An arginine-rich surface poses an awkward chemical problem. Acidic side chains can pair with its charges, but water competes for every such pairing, and any nonpolar patches must be covered without burying a charge that has no partner. The target here, a PAS domain-containing protein from Pseudomonadota, presents just such a mix of arginines, leucines and prolines.

Target sequence: MYPTNERRLVARLQEYWNTMRGERAMPALANLRFRDFGPDIEQCVVVAVGDTPDELSLIRVGATLKPYGWRAAKGSSLADCPPRSLLGLIVQHVGETVRSRTPLHRGGHFTNGGARMLGRAILLPLSDDGVRVTHVLAGVNYKKAARETAAGPVRTLRPPRLKRAKARQEHATGM

The starting design is a 65-residue, three-helix minibinder: DEILDELYEIFEEFKESVENGNYNLDKYLDKLKKLYKKFEKEFGGDKELKKEFDDVFKVIEEYNI

Folding the sequences together gives this model.
């Protein structure tokens, strides 16, 4: 049952993170052996967190994610990353991950080459001393969103307009 | 009534999280599964209410990646 038949990347990455930290609050970056992730590491990025939450830098990008990255902004502050990009889906949650010192699961839409995409990510804090977060390991699974899904499911599903009203009318004879 | 109202409250919260770009899918799946068990226990023969659940689950499953 390897890699445990868990179909969701975010769940597999959280399990690895828990294993590597053992009894510590967080594992250190040096504790991770990227080869042990197998193919999953290619859907991950590593973000270094500087002295302030705005000082973010991208130090590793998995091969699967490179076509979706903001290559033109390499060396730029990641805090300025476009929010509707693949990296934006990740970077916008780094601050919360640093403050919580625990894994964070998030999802959302991003755009790539005019196509609307759905992403689901996990952000995993890393620390050398169990207190200060030095890096965030983030993994993202994604798919192309259908036009209907790109507009959001909220536009396509509506409450049945009259079923409960009909039931209330039938029950309201004593009132 | 209470089950349907709660179903739509969960779905509205999910819709808001999707619009905000930060949905937590496991949170909403867990809420829906608990509510579905209550539905089965109390109203398991109500086909119209079951269809409401099926419709909500169908939408949310598109996000289970």
């Amino acid at each position: 049952m390897y890699p445990t038949n868990e179909r969701r990347l975010v769940a597999r990455l959280q399990e690895y993170w828990n294993t590597m930290r053992g009894e510590r609050a967080m594992p250190a970056l040096a504790n991770l052996r990227f080869r042990d992730f197998g193919p999953d590491i290619e859907q991950c990025v590593v973000v270094a967190v500087g002295d302030t939450p705005d000082e973010l830098s991208l130090i590793r990008v998995g091969a699967t994610l490179k076509p979706y990255g903001w290559r033109a902004a390499k060396g730029s502050s990641l805090a300025d990353c476009p929010p509707r990009s693949l990296l934006g889906l990740i970077v916008q949650h780094v601050g919360e991950t640093v403050r919580s010192r625990t894994p964070l699961h998030r999802g959302g839409h991003f755009t790539n080459g005019g196509a609307r995409m759905l992403g689901r990510a996990i952000l995993l804090p890393l620390s050398d001393d169990g207190v200060r977060v030095t890096h965030v390991l983030a993994g993202v699974n994604y798919k192309k969103a259908a036009r209907e899904t790109a507009a959001g499911p909220v536009r396509t599903l509506r409450p049945p307009r009259l079923k409960r009203a009909k039931a209330r009318q039938e029950h309201a004879t004593g009132m | 009534d209470e089950i349907l109202d709660e179903l739509y409250e969960i779905f509205e919260e999910f819709k808001e999280s999707v619009e905000n770009g930060n949905y937590n899918l496991d949170k909403y799946l867990d809420k829906l599964k608990k509510l579905y068990k209550k539905f089965e226990k109390e109203f398991g023969g109500d086909k119209e209410l079951k269809k409401e659940f099926d419709d909500v689950f169908k939408v949310i499953e598109e996000y289970n990646i």

Every structure and outcome here is a prediction, with no affinity measurement behind it. Each mutant is built on the best design so far, the baseline, and compared with it.

What do D1Q and Y63I do to the binder? Asp1 is at the N-terminus and Tyr63 in helix 3. Their contacts are unknown, because the starting design cannot be placed reliably on the target.

Result: The mutant ranks worse. Its placement is also uncertain, so contacts cannot explain why.

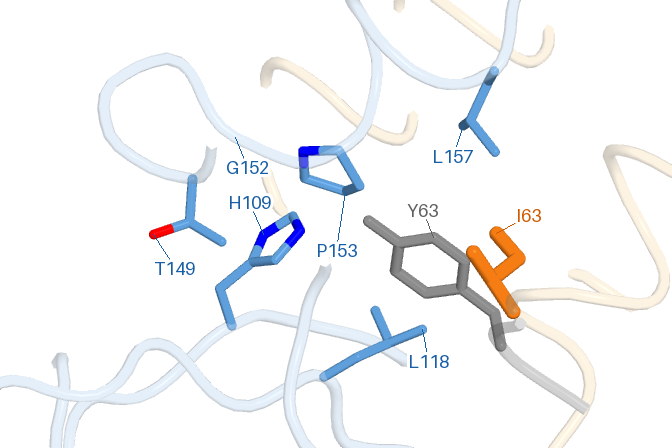
Y63I, with the old side chain in gray, the new one in orange, and target residues including Leu118, Thr149 and Pro153 in blue. Only one of the repeated predictions is pictured each time, with dashes for its possible hydrogen bonds; the text counts only contacts that most of the models share.

How do E62K and I65W fare? One reverses a charge in helix 3, and the other puts a bulky indole at the binder's C-terminus.

Result: The pair is expected to hurt, and no dependable binding mode emerges.

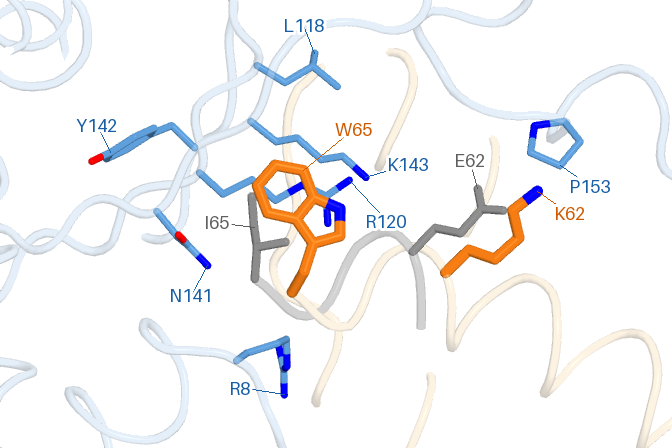
I65W and E62K, with target residues including Leu118, Arg120 and Lys143.

What about Y23D with L25F? A loop tyrosine becomes an acid, while a leucine in helix 2 becomes aromatic.

Result: Predicted affinity decreases, again without a structure trustworthy enough to interpret.

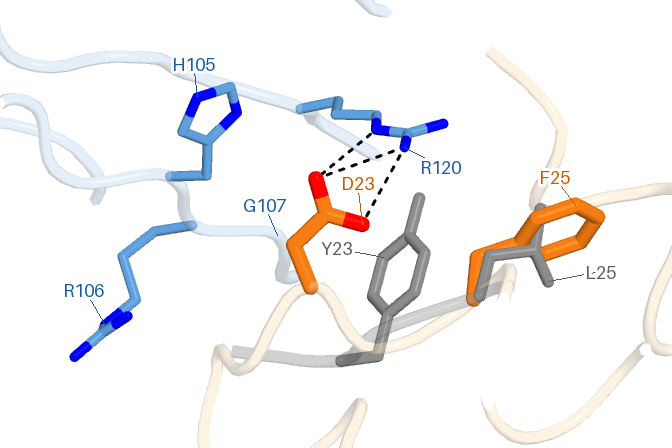
Y23D and L25F, with the old binder laid onto the new pose beside target His105, Arg106, Gly107 and Arg120.

What follows from G21T and I65N? These replace a flexible loop glycine with a branched residue and make the terminal side chain polar.

Result: This mutant is inferior by the score, and where it sits remains unresolved.

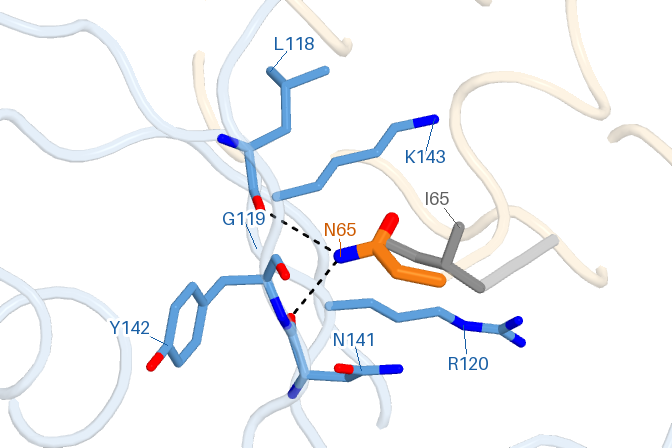
I65N, with target residues including Leu118, Arg120 and Asn141.

How does the binder respond to F11Y and I65Y? Phe11 in helix 1 gains a hydroxyl, and the terminal isoleucine gives way to a phenol.

Result: The two tyrosines rank worse, with no reliable contacts to suggest a cause.

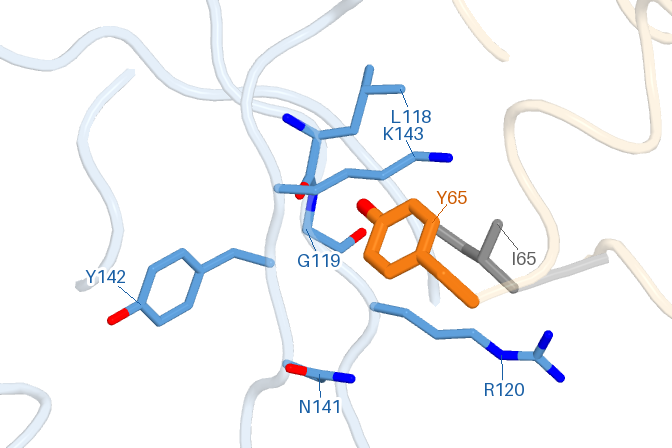
I65Y, with target residues including Gly119, Tyr142 and Lys143.

What happens with K15E and N64D? Both add negative charge, at Lys15 in helix 1 and Asn64 in the binder's tail.

Result: The ranking is about the same, so the starting design remains the baseline. Contacts can now be read, however. Binder Glu15 forms a salt bridge with target Arg147, while Asp64 pairs with target Arg7 and Arg120 and hydrogen-bonds to Arg7 through its backbone. Plausible charge pairs evidently do not guarantee a better ranking.

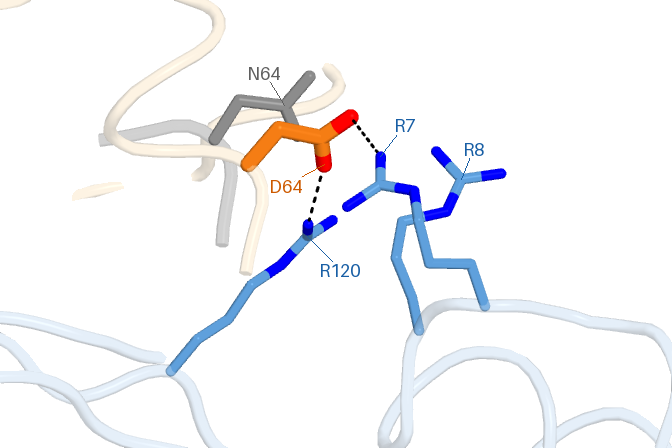
N64D, with target Arg7, Arg8 and Arg120.

What if F11W is combined with Y63G? The ring at position 11 in helix 1 grows, while position 63 in helix 3 goes from an aromatic side chain to none.

Result: Predicted affinity decreases. Glycine may loosen the end of the helix, but with no credible placement on the target, that remains a guess.

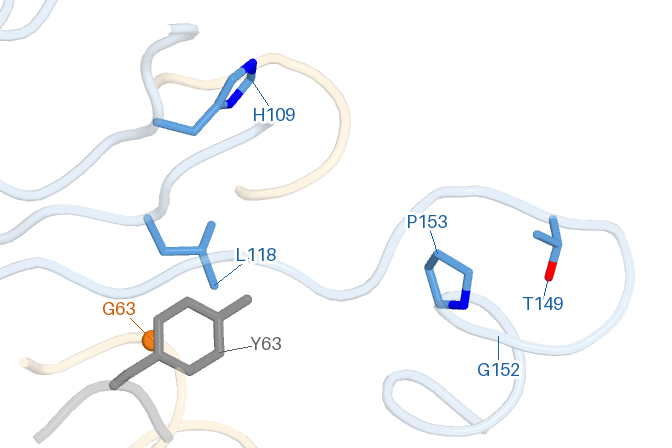
Y63G, with target residues including His109, Leu118 and Thr149.

What comes of N24D and I65F? Asn24, in the loop before helix 2, becomes an acid, and Ile65 becomes a plain aromatic. Neither has established contacts in the baseline.

Result: The mutant ranks better, and both replacements enter the baseline. Asp24 forms a salt bridge with target Arg106, and Phe65 lies against two target strands, at Leu118, Gly119 and Arg120 and at Asn141, Tyr142 and Lys143. A flat ring plausibly suits the space over a glycine, flanked by long side chains. The I65W and I65Y mutants hint that extra bulk or a hydroxyl fits less well, but each carried a second replacement, and here too the credit cannot be divided.

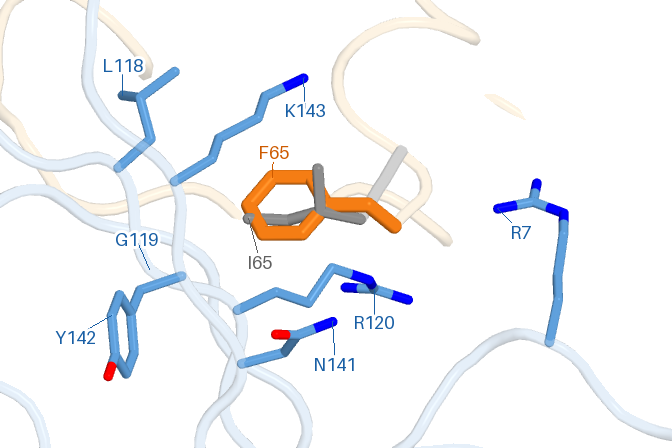
I65F, with target residues including Leu118, Gly119, Arg120 and Tyr142.

Where do Y8W and E48Y lead? In helix 1, Tyr8 rests on target Arg161 and hydrogen-bonds to its backbone. Glu48, in helix 3, only grazes target Arg161 and Arg164.

Result: Predicted affinity is essentially unchanged, and neither replacement is kept. The binder shifts, Trp8 meets target Arg158, and Tyr48 finds no lasting partner. The larger ring may simply trade one contact for another.

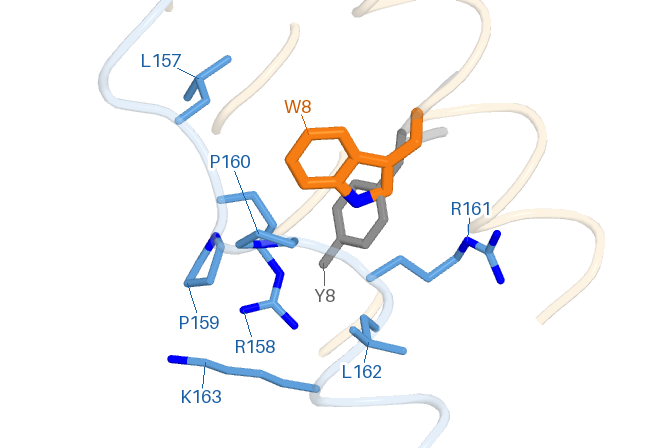
Y8W, with the target segment from Leu157 to Lys163.

What is the effect of K51I with F65L? Lys51 in helix 3 has no consistent target contact, whereas Phe65 covers the two strands around target Gly119.

Result: The combination is expected to hurt, and the binder no longer has a well-defined position. Losing the ring is the likelier cause, since leucine offers less flat surface, though Ile51 could contribute.

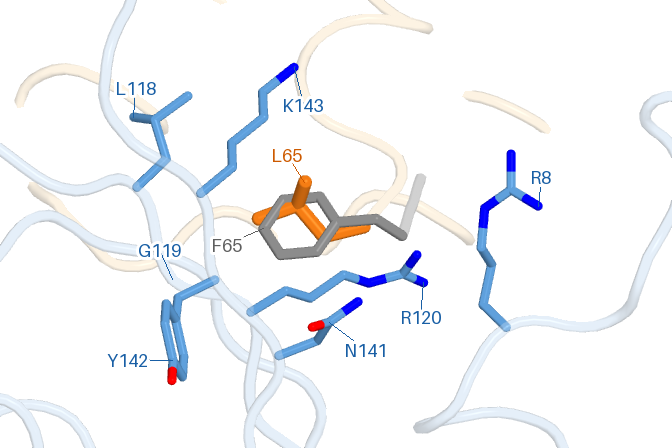
F65L, with target residues including Leu118, Gly119, Arg120 and Lys143.

How do F11Y and Y63F compare with the baseline? One adds a hydroxyl to Phe11, which touches target Leu157. The other removes one from Tyr63, which leans on target Leu118.

Result: The mutant ranks about level, and the baseline stays. Each ring keeps its leucine partner, suggesting that these contacts depend more on the ring than on the hydroxyl.

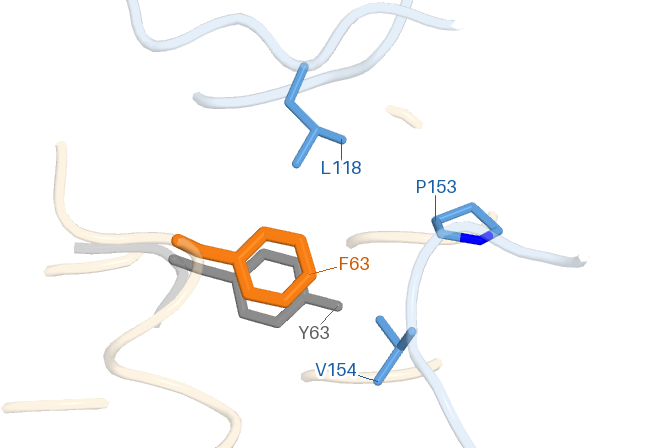
Y63F, with target Leu118, Pro153 and Val154.

And if Y63F is paired with K15Y? In the baseline, Tyr63 meets target Leu118, and Lys15 in helix 1 lies against target Val154.

Result: This version is inferior by the score, and its placement becomes uncertain. Because Phe63 was tolerated in the previous mutant, suspicion falls on Tyr15. A rigid ring may crowd target Val154 where a flexible chain can bend aside.

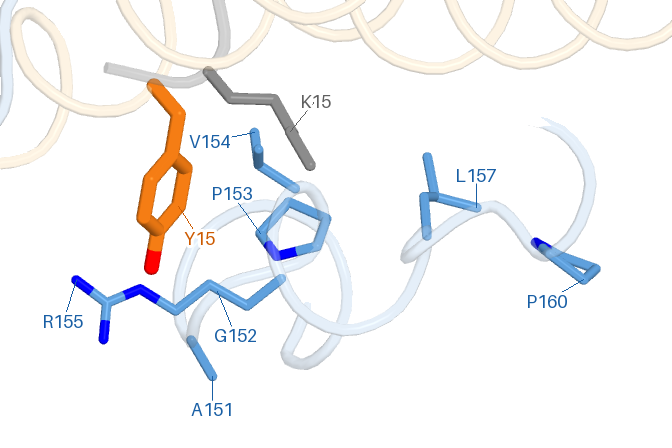
K15Y, with target residues including Pro153, Val154 and Arg155.

What do E12N, K15A and E52H do together? In helix 1, Glu12 has no regular target partner and Lys15 touches target Val154. Glu52 in helix 3 lies along target Arg161 and forms a salt bridge with it.

Result: Predicted affinity increases, and all three join the baseline. Asn12 brushes target Pro159, Ala15 keeps the Val154 contact, and His52 settles on target Pro160. Elsewhere, binder Tyr8 reaches target Leu157, Phe14 reaches target Val154, and the backbone of Val18 hydrogen-bonds to target His109. The small alanine may let helix 1 come closer, and a histidine ring may suit the prolines well enough to offset the lost salt bridge. No mutant separates these effects.

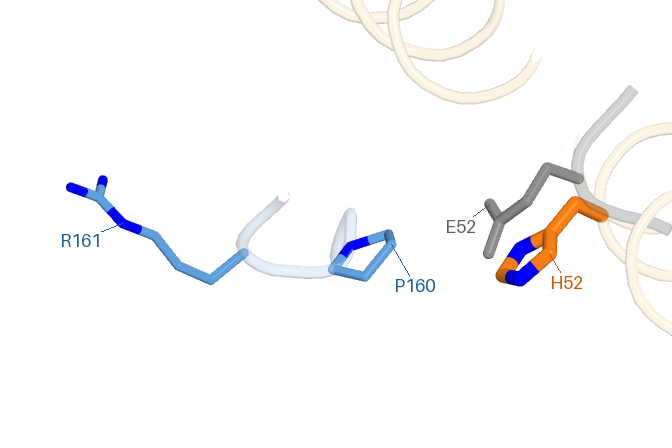
E52H, with target Pro160 and Arg161.

How does the design take Y8V, E19N and V59T? Tyr8 covers target Leu157, Pro159 and Pro160. Glu19, also in helix 1, touches target Ala151 and pairs with Arg155. Val59 in helix 3 sits among target Pro153, Val154 and Leu157.

Result: The mutant ranks worse. The binder moves, leaving Val8 on target Leu162, Asn19 on target Val154 and Thr59 scarcely reaching target Leu157. Binder Phe11, Phe14 and Ala15 all leave Val154, although Phe11 picks up target Arg158, and Ala15 and Val18 meet Leu157. Removing a ring, removing a charge pair and putting a hydroxyl in a nonpolar patch could each be responsible.

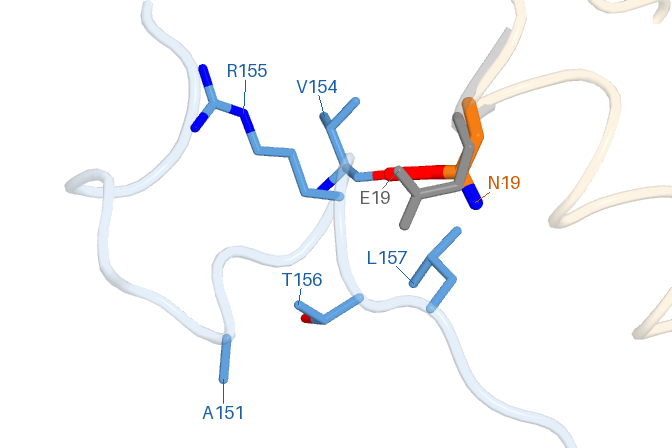
E19N, with target residues including Ala151, Val154 and Arg155.

What about N12E, N64D and F65I? Asn12 makes only glancing contact with target Pro159. Asn64 hydrogen-bonds to target Arg8 and Arg120, and through its backbone to Arg7. Phe65 spans the two target strands, its backbone bonded to Arg120.

Result: The set is expected to hurt. Glu12 rests on target Pro159, and Asp64 forms salt bridges with all three arginines, but Ile65 loses Gly119, Asn141 and the backbone bond. Binder Val18 also leaves target His109, Ala151 and Val154, while Tyr23 gains target Arg120 and Asp24 gains target His105. As with F65L, the missing ring is a likely cause, and the added charge pairs do not rescue the mutant.

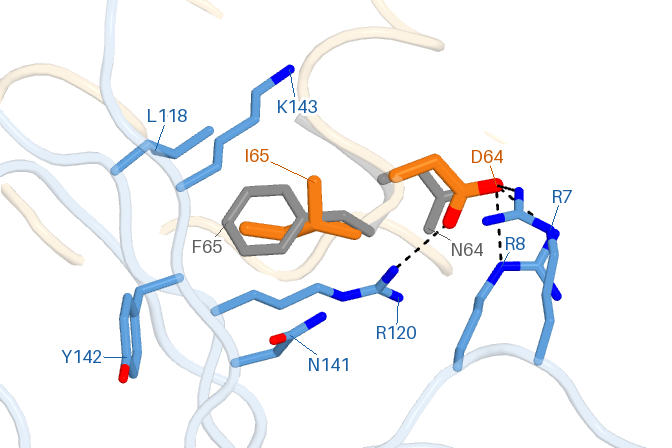
F65I and N64D, with target residues including Arg7, Arg8, Leu118 and Arg120.

What happens with I10V and E13K? Both are in helix 1, where neither Ile10 nor Glu13 keeps up any contact with the target. One replacement trims a carbon, and the other reverses a charge.

Result: The mutant ranks far better and becomes the baseline. Neither new residue engages the target, but the binder repositions. Its Gly21 and Tyr23 form backbone-to-backbone hydrogen bonds with target Gly107 and His105, respectively, and Tyr23 also lies against target Arg106. In exchange, Tyr8 leaves target Leu157, Phe11 leaves target Val154, and Val18 loses its bond to target His109. The effect appears indirect, perhaps through helix packing or charge balance, and the contacts do not reveal which replacement matters.

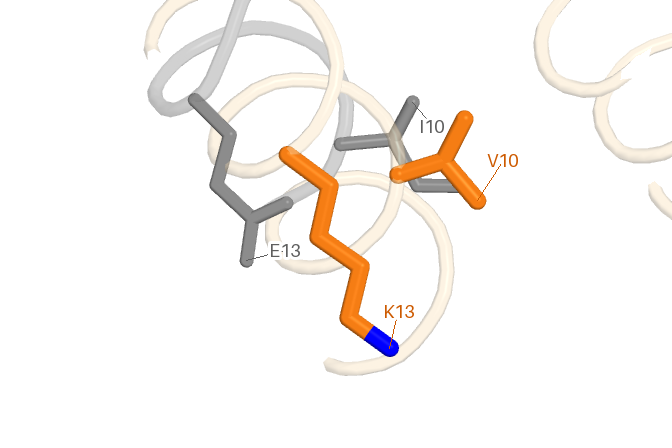
I10V and E13K, with no target residue near enough to be drawn.

This last mutant is the best design overall. It carries I10V, E12N, E13K, K15A, N24D, E52H and I65F, ranks far better than the start, and has a confidently predicted interface.

Final sequence: DEILDELYEVFNKFAESVENGNYDLDKYLDKLKKLYKKFEKEFGGDKELKKHFDDVFKVIEEYNF

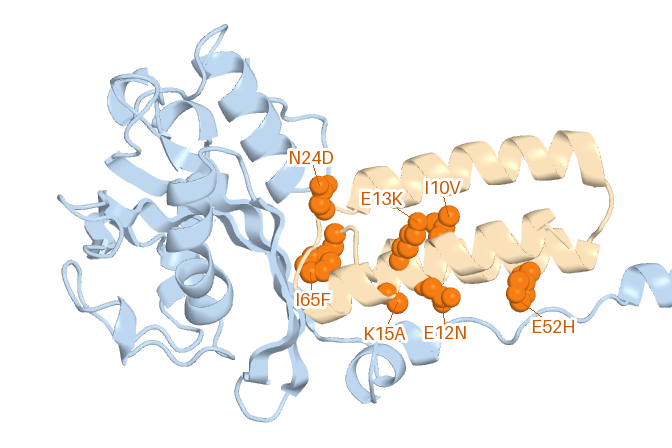
The whole final complex, with the target in pale blue, the binder in pale orange, and side chains that differ from the start as orange spheres.

For this target, the predictions favor a phenylalanine at binder position 65, lying over the strands around target Gly119, with an aromatic at 63 against target Leu118. They also favor nonpolar cover for target Val154 and Leu157, supplied by binder Phe11, Phe14, Val18, Val59 and a small Ala15. Rings at binder positions 8 and 52 follow the target's proline-rich loop and hydrogen-bond to its backbone, while binder Gly21 and Tyr23 pair with the strand at target His105 to Gly107.

Polar partners surround these patches in the model: binder Glu19 meets target Arg155, Asp5 meets target Arg161, and Asn64 bonds to target Arg7, Arg8 and Arg120. Away from the interface, Val10 and Lys13 are favored as a pair.

The features to avoid were all tested alongside other replacements, so the advice is tentative. The predictions disfavor aliphatic, polar or larger side chains at 65, a bulky ring at 15, loss of the rings at 8, 23 or 63, and a polar residue at 59. They favor keeping the close fit of rings and backbone over trading it for more salt bridges to the arginines.